Side-chain changes in a minibinder against a Streptomyces anti-sigma factor antagonist

The target is an anti-sigma factor antagonist from Streptomyces, or possibly one domain of it. The site is a mostly helical surface that mixes hydrophobic and polar side chains.

Target sequence: MSTDLDHVEPLRTALREACTAPGAPARVVVDLSRLDLCDSAGLNALLHARSLCESNGRTLTLADPAAQVHRLLCITGADQVFDLTVSGAPDGPPGTGS

Starting binder, 78 residues: SKENFEKFYKAALKIWEELDPEPSEEDRKLLKAYLEAIRELPKKEKEEFLKFMVKKTKEKGASEKLIKELKKAFENFL

The site includes target L43, L47, V69, L72, I75 and V81, along with the charged D39, R50, R71 and D79. All structures and outcomes here are computed, not measured, and real binding may differ. Each variant is compared with the parent sequence, the best design up to that point. Changes are always in the binder, and target residues are labelled as such.

Variant 1. D27->P in helix 2 removes a salt bridge to target R71, and F52->Y in helix 3 alters a ring lying against target Q80 and V81. Predicted binding is reduced. Y52 keeps both neighbours, but P27 has no lasting contact. The lost charge pair, or proline's strain on the helix, is the likelier cause.

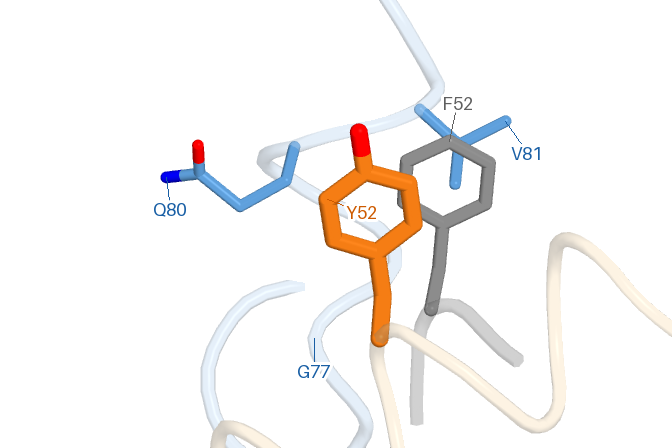
F52->Y near target G77, Q80 and V81, with the old side chain gray, the new one orange and target residues blue. Only one of the repeated predictions is pictured each time, with dashes for its possible hydrogen bonds; some don't hold up in repeat predictions, and the text doesn't count them.

Variant 2. In helix 3, E48->Q neutralizes the partner of target R50, and F49->L shrinks a side chain touching target L47 and V81. Predicted binding is essentially unchanged, and the parent sequence stays. Q48 hydrogen-bonds to target R50 and L49 retains only target V81, so neither the charge nor the ring seems essential.

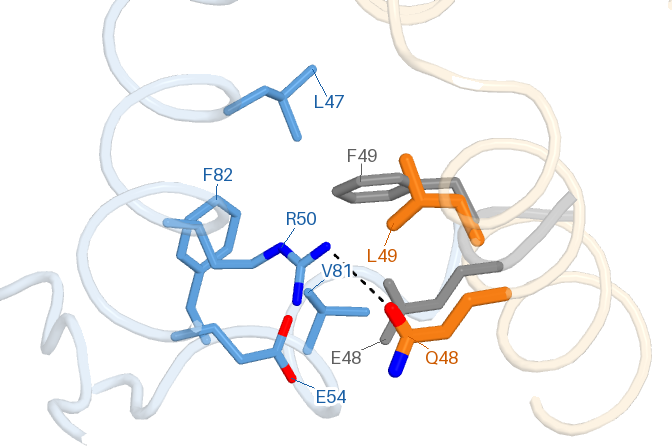
F49->L and E48->Q beside target L47, R50 and V81.

Variant 3. D27->P again removes the bridge to target R71, now with L30->V, which shortens a helix 2 residue nestled against target Q68, V69 and L72. The variant is strongly disfavored by the calculation, and no reliable complex emerges. Losing a charge pair and hydrophobic reach on adjacent turns may unseat the helix.

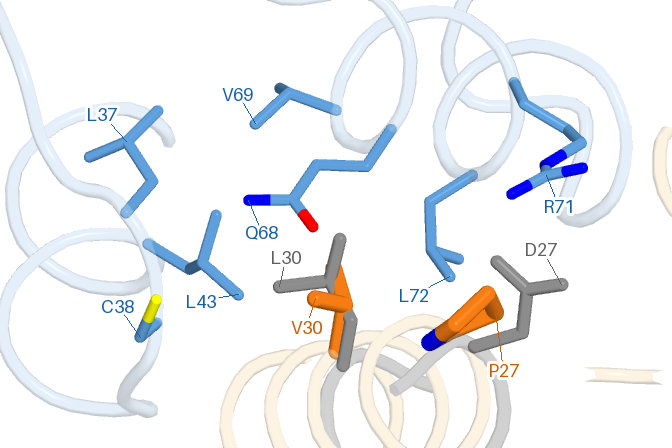
L30->V and D27->P by target Q68, V69, R71 and L72.

Variant 4. L30->T puts a small polar residue at the contact with target Q68, V69 and L72, while E45->H replaces helix 3's hydrogen bond donor or acceptor for target S51. This is a much poorer predicted binder. T30 only grazes target Q68 and L72, H45 finds no regular partner, and binder Y34 loses target A78. Threonine is probably too short and polar for this patch.

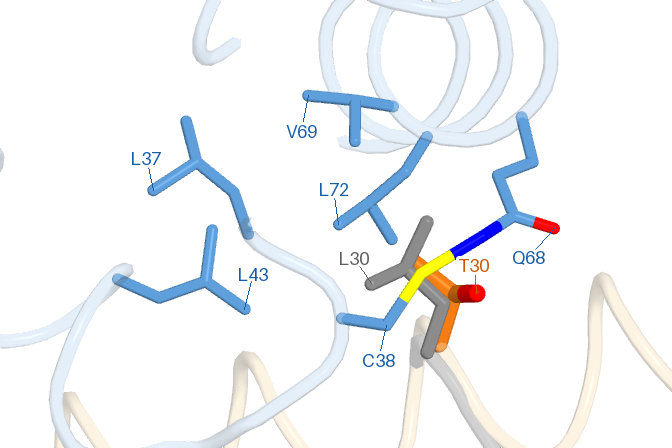
L30->T facing target Q68, V69 and L72.

Variant 5. Y34->H alters the helix 2 ring resting on target L72, T76 and A78, and L41->F enlarges a loop residue touching target L47. K56->E reverses a helix 3 charge that pairs with target D79 and hydrogen-bonds to the target C74 backbone. The modelled interaction gets much weaker, with no dependable placement. Repulsion from target D79 is plausible, though any of the three could contribute.

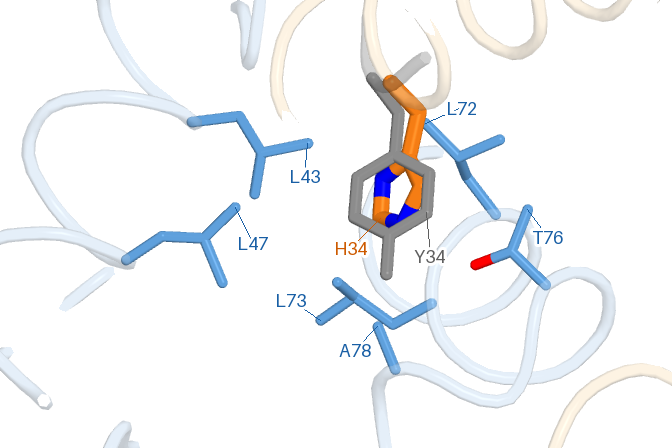
Y34->H among target L43, L72, T76 and A78.

Variant 6. K29->R changes a helix 2 residue with no persistent contact, F49->V trims the ring touching target L47 and V81, and K56->R changes the partner of target C74, G77 and D79. The variant is predicted to bind better and becomes the parent sequence. R29 remains unengaged and V49 keeps only target V81. R56 preserves lysine's contacts and adds target T76. Its broad guanidinium group may suit this helix end, although the changes are not separated.

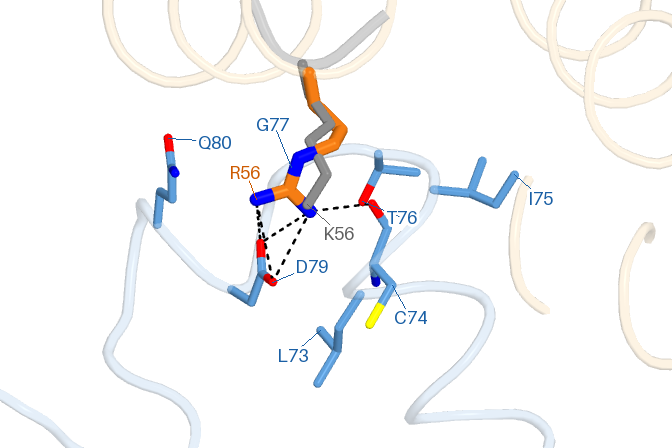
K56->R beside target C74, T76, G77 and D79.

Variant 7. L30->I reshapes the residue now touching target C38, Q68 and V69. Y34->N removes the ring from target L72, T76 and A78, and R56->Y removes the charge facing target D79. Predicted binding is sharply reduced, and the binder cannot be placed with confidence. Giving up both hydrophobic cover and a salt bridge probably costs too much.

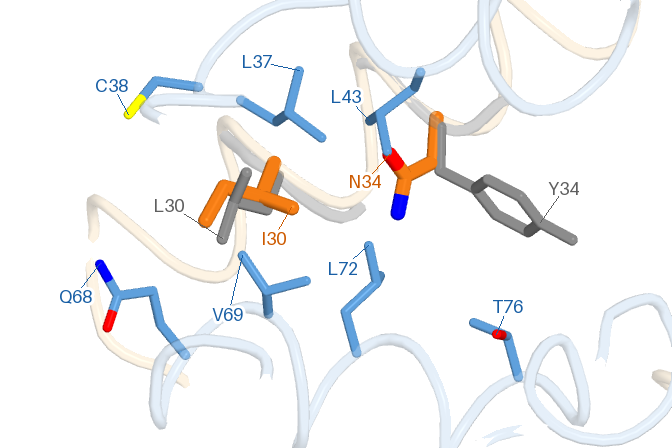
Y34->N and L30->I near target V69, L72 and T76, with the variant laid onto the earlier design's pose.

Variant 8. E40->Y changes a loop residue that brushes target N44, and K60->S shortens a helix 3 residue that brushes target C74. The calculation shows no clear preference, so the parent sequence stands. Y40 skims target N44 and H48, and S60 loses contact. Both positions appear peripheral.

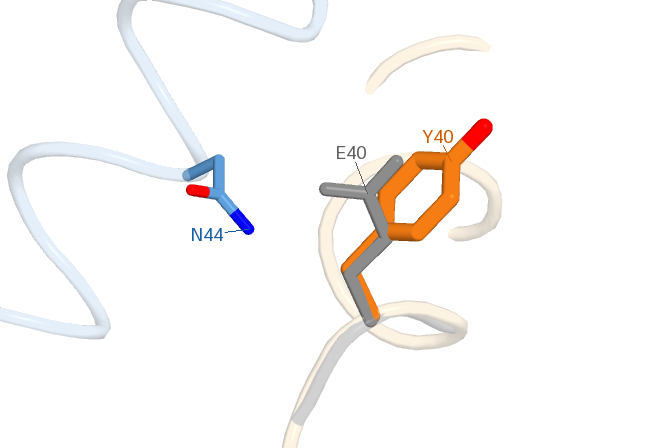
E40->Y next to target N44.

Variant 9. I38->E places a charge at a helix 2 position in light contact with target L47, and R56->K restores the original lysine at target C74, T76, G77 and D79. This is a poorer predicted binder. E38 still grazes target L47, while K56 keeps the salt bridge but loses target T76. That fits a benefit from arginine, though a carboxylate beside leucine may also be costly.

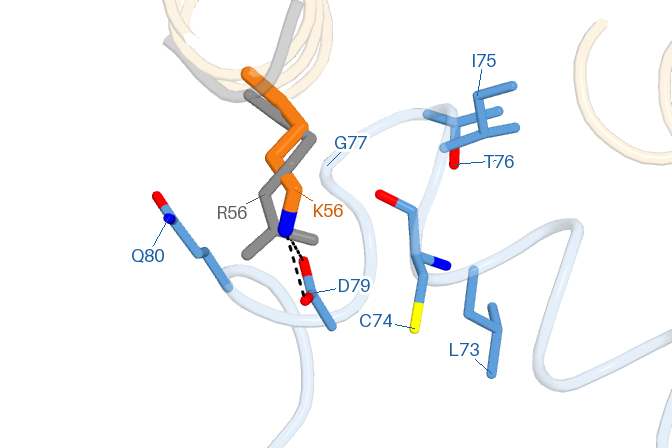
R56->K by target C74, T76, G77 and D79.

Variant 10. In helix 2, E36->D and I38->L alter residues that lightly touch target S40 and L47, respectively. A37->P replaces an alanine that sits against target L43 and N44 and hydrogen-bonds to the latter through its backbone. The variant is predicted to bind far worse and yields no trustworthy complex. Proline is the main suspect, since it could distort the helix where it closely approaches the target.

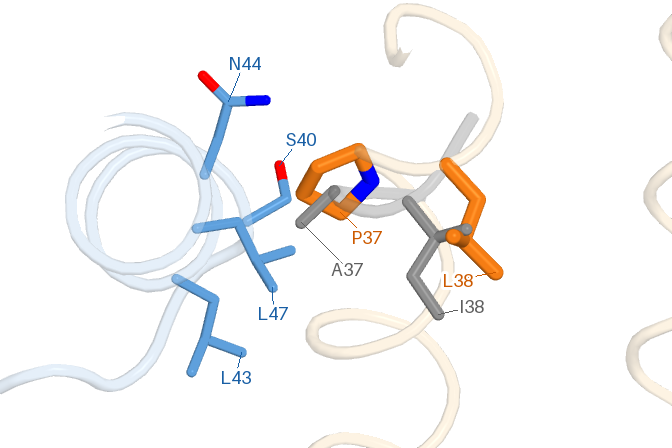
A37->P and I38->L near target S40, L43, N44 and L47, with the variant laid onto the earlier design's pose.

Variant 11. L41->F enlarges the loop contact with target L47, and E45->D shortens the residue hydrogen-bonded to target S51. The modelled interaction becomes much weaker. F41 still meets target L47 and D45 forms a salt bridge with target R50, but binder R56 loses target T76 and G77. The bulkier ring may shift the binder away from those contacts.

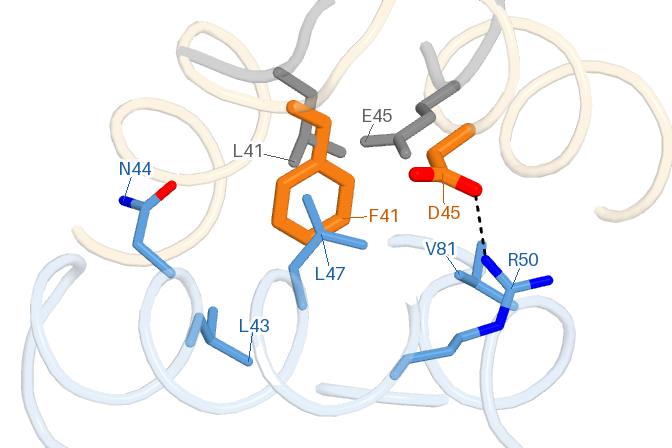
L41->F and E45->D near target L47 and R50, with the old binder laid onto the new pose.

Variant 12. V49->I enlarges a contact with target V81, and F52->S removes the ring from target Q80 and V81. Predicted binding is about the same, and neither change is kept. I49 holds target V81, while S52 only skirts target T76, G77 and V81. The ring appears dispensable, unless isoleucine compensates.

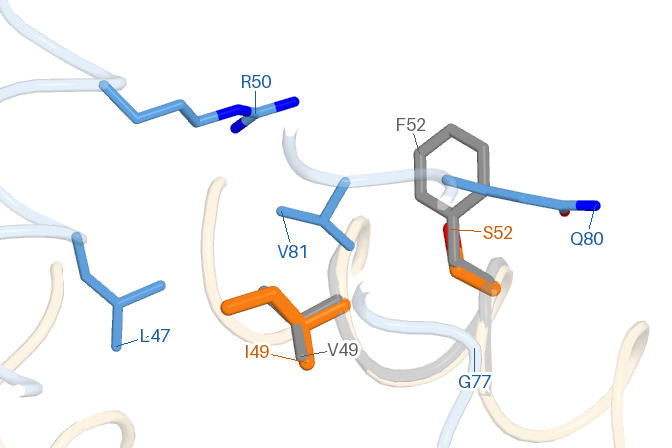
F52->S and V49->I beside target G77, Q80 and V81.

Variant 13. L30->W puts a large ring at the contact with target C38, Q68 and V69, and M53->S shortens a helix 3 residue lying on target T76. The calculation heavily disfavors the pair. W30 reaches target L43, L72 and L73 and hydrogen-bonds to the target L37 backbone, while S53 bonds to the target T76 backbone. However, binder W16 and D27 lose close contact with target R71, and binder L31 with target L72. Tryptophan may displace its neighbours, and serine gives up methionine's hydrophobic surface.

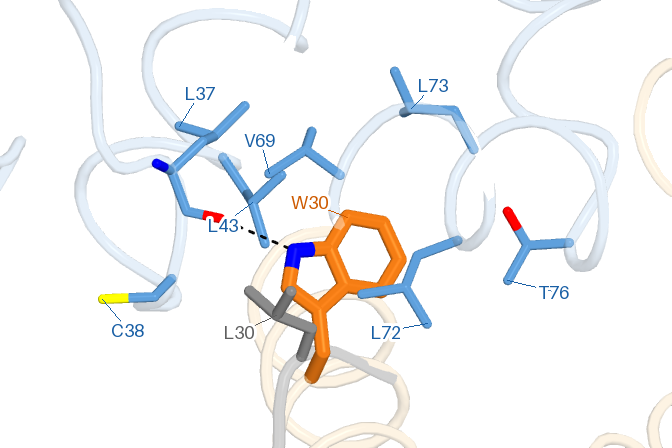
L30->W among target L37, L43, L72 and L73.

Variant 14. In helix 3, E45->V gives up the hydrogen bond to target S51, and T57->F enlarges a residue that grazes target I75. Predicted binding is improved, and this becomes the parent sequence. Both new side chains touch those same partners only lightly, so their contacts do not explain the gain. The binder may seat better overall, since its L30, E36 and F52 pick up target L72, S40 and G77, respectively.

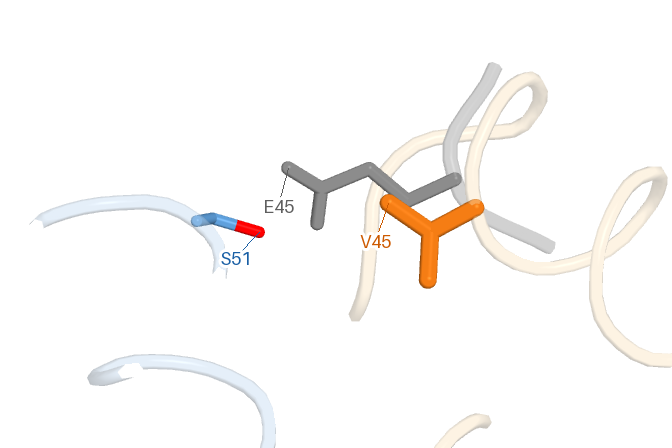
E45->V next to target S51.

Variant 15. P23->V changes a loop residue with no regular target contact, and Y34->F removes the hydroxyl from the ring on target L72, T76 and A78. The result is a far poorer predicted binder. F34 keeps all three neighbours and V23 gains none, though binder L30 loses target L72. The contacts explain little; either the hydroxyl or the loop's rigidity may matter.

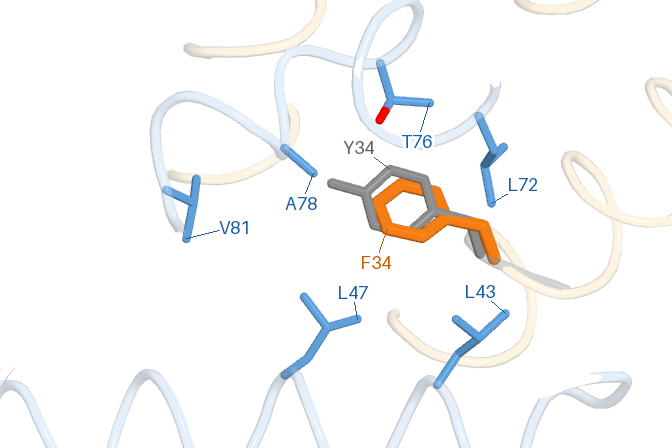
Y34->F amid target L72, T76 and A78.

Variant 16. R29->N shortens a residue that now touches target C38 and hydrogen-bonds to its backbone. M53->T alters the contact with target T76, and F57->L shrinks the ring grazing target I75. Predicted binding is greatly reduced. T53 and L57 keep their partners, but N29 disengages, and binder E26, Y34 and E36 lose target Q68, A78 and S40, respectively. Helix 2 seems to loosen, perhaps for lack of arginine's reach or methionine's bulk.

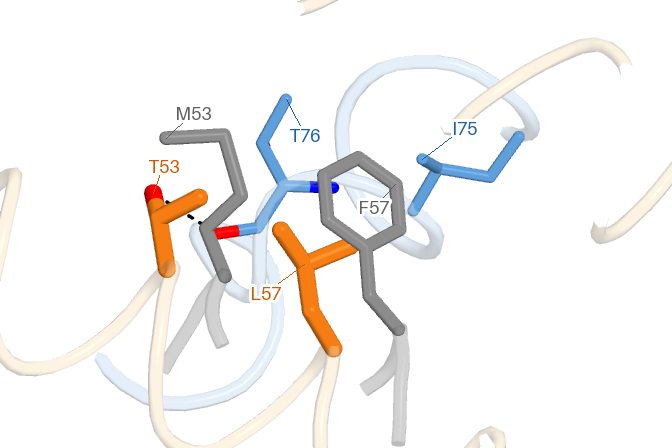
M53->T and F57->L by target I75 and T76.

Variant 17. L31->V shortens a helix 2 contact with target L72, Y34->F again strips the hydroxyl near target L72, T76 and A78, and E48->S removes the salt bridge to target R50. The variant is predicted to bind much worse. V31 only brushes target L72 and I75, F34 trades target A78 for L47, and S48 hydrogen-bonds to target R50. Binder R29 also loses target C38. A second setback with F34 suggests that the hydroxyl matters, though neither variant isolates it.

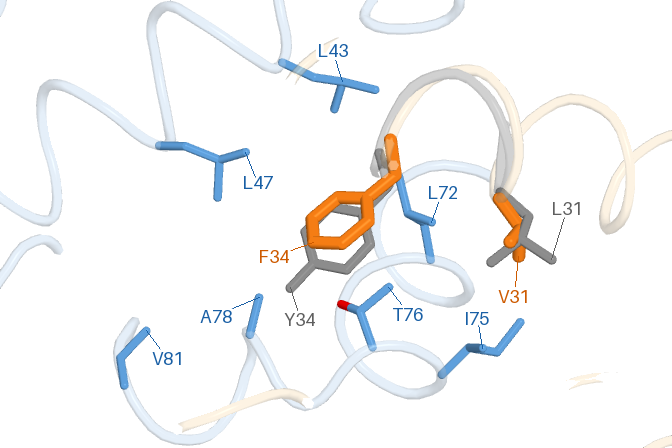
Y34->F and L31->V near target L47, L72, I75 and T76.

The best design overall is variant 14, which carries K29->R, E45->V, F49->V, K56->R and T57->F. It is a much better predicted binder than the starting design, and its interface is modelled with confidence.

Final sequence: SKENFEKFYKAALKIWEELDPEPSEEDRRLLKAYLEAIRELPKKVKEEVLKFMVKRFKEKGASEKLIKELKKAFENFL

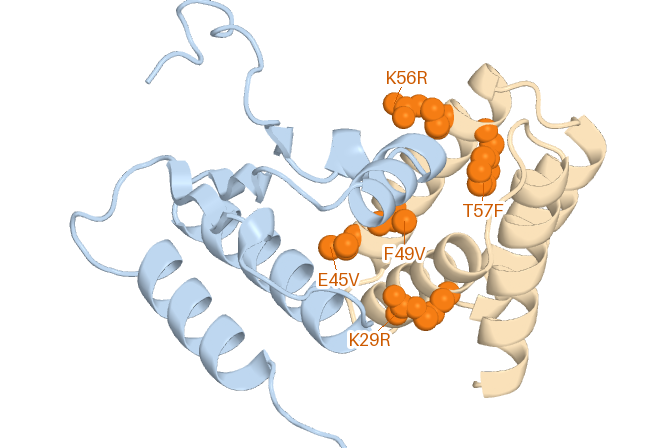
The final complex, with the target pale blue, the binder pale orange and side chains that differ from the start as orange spheres.

For this target, the predictions favor a binder whose helix 2 covers the hydrophobic patch around target L43, V69 and L72. They favor leucine at binder positions 30 and 31, tyrosine at 34 and alanine at 37, followed by leucine at 41 against target L47. Binder W16 covers target I75, and M53 lies on target T76. Around this core, they favor an acid at binder 27 for target R71, and arginines at 56 for target D79 and the C74 backbone and at 29 for the target C38 backbone. Binder positions 40, 49, 52 and 60 appear tolerant, as does 48 to glutamine, and the hydrogen bond from 45 is not required.

Since every variant combines changes, these preferences are inferences. The calculation disfavors variants with proline in helix 2, a smaller, branched or much larger residue at binder 30, any tested substitute for Y34, phenylalanine at 41, a shorter residue at 53, or no positive charge at 56.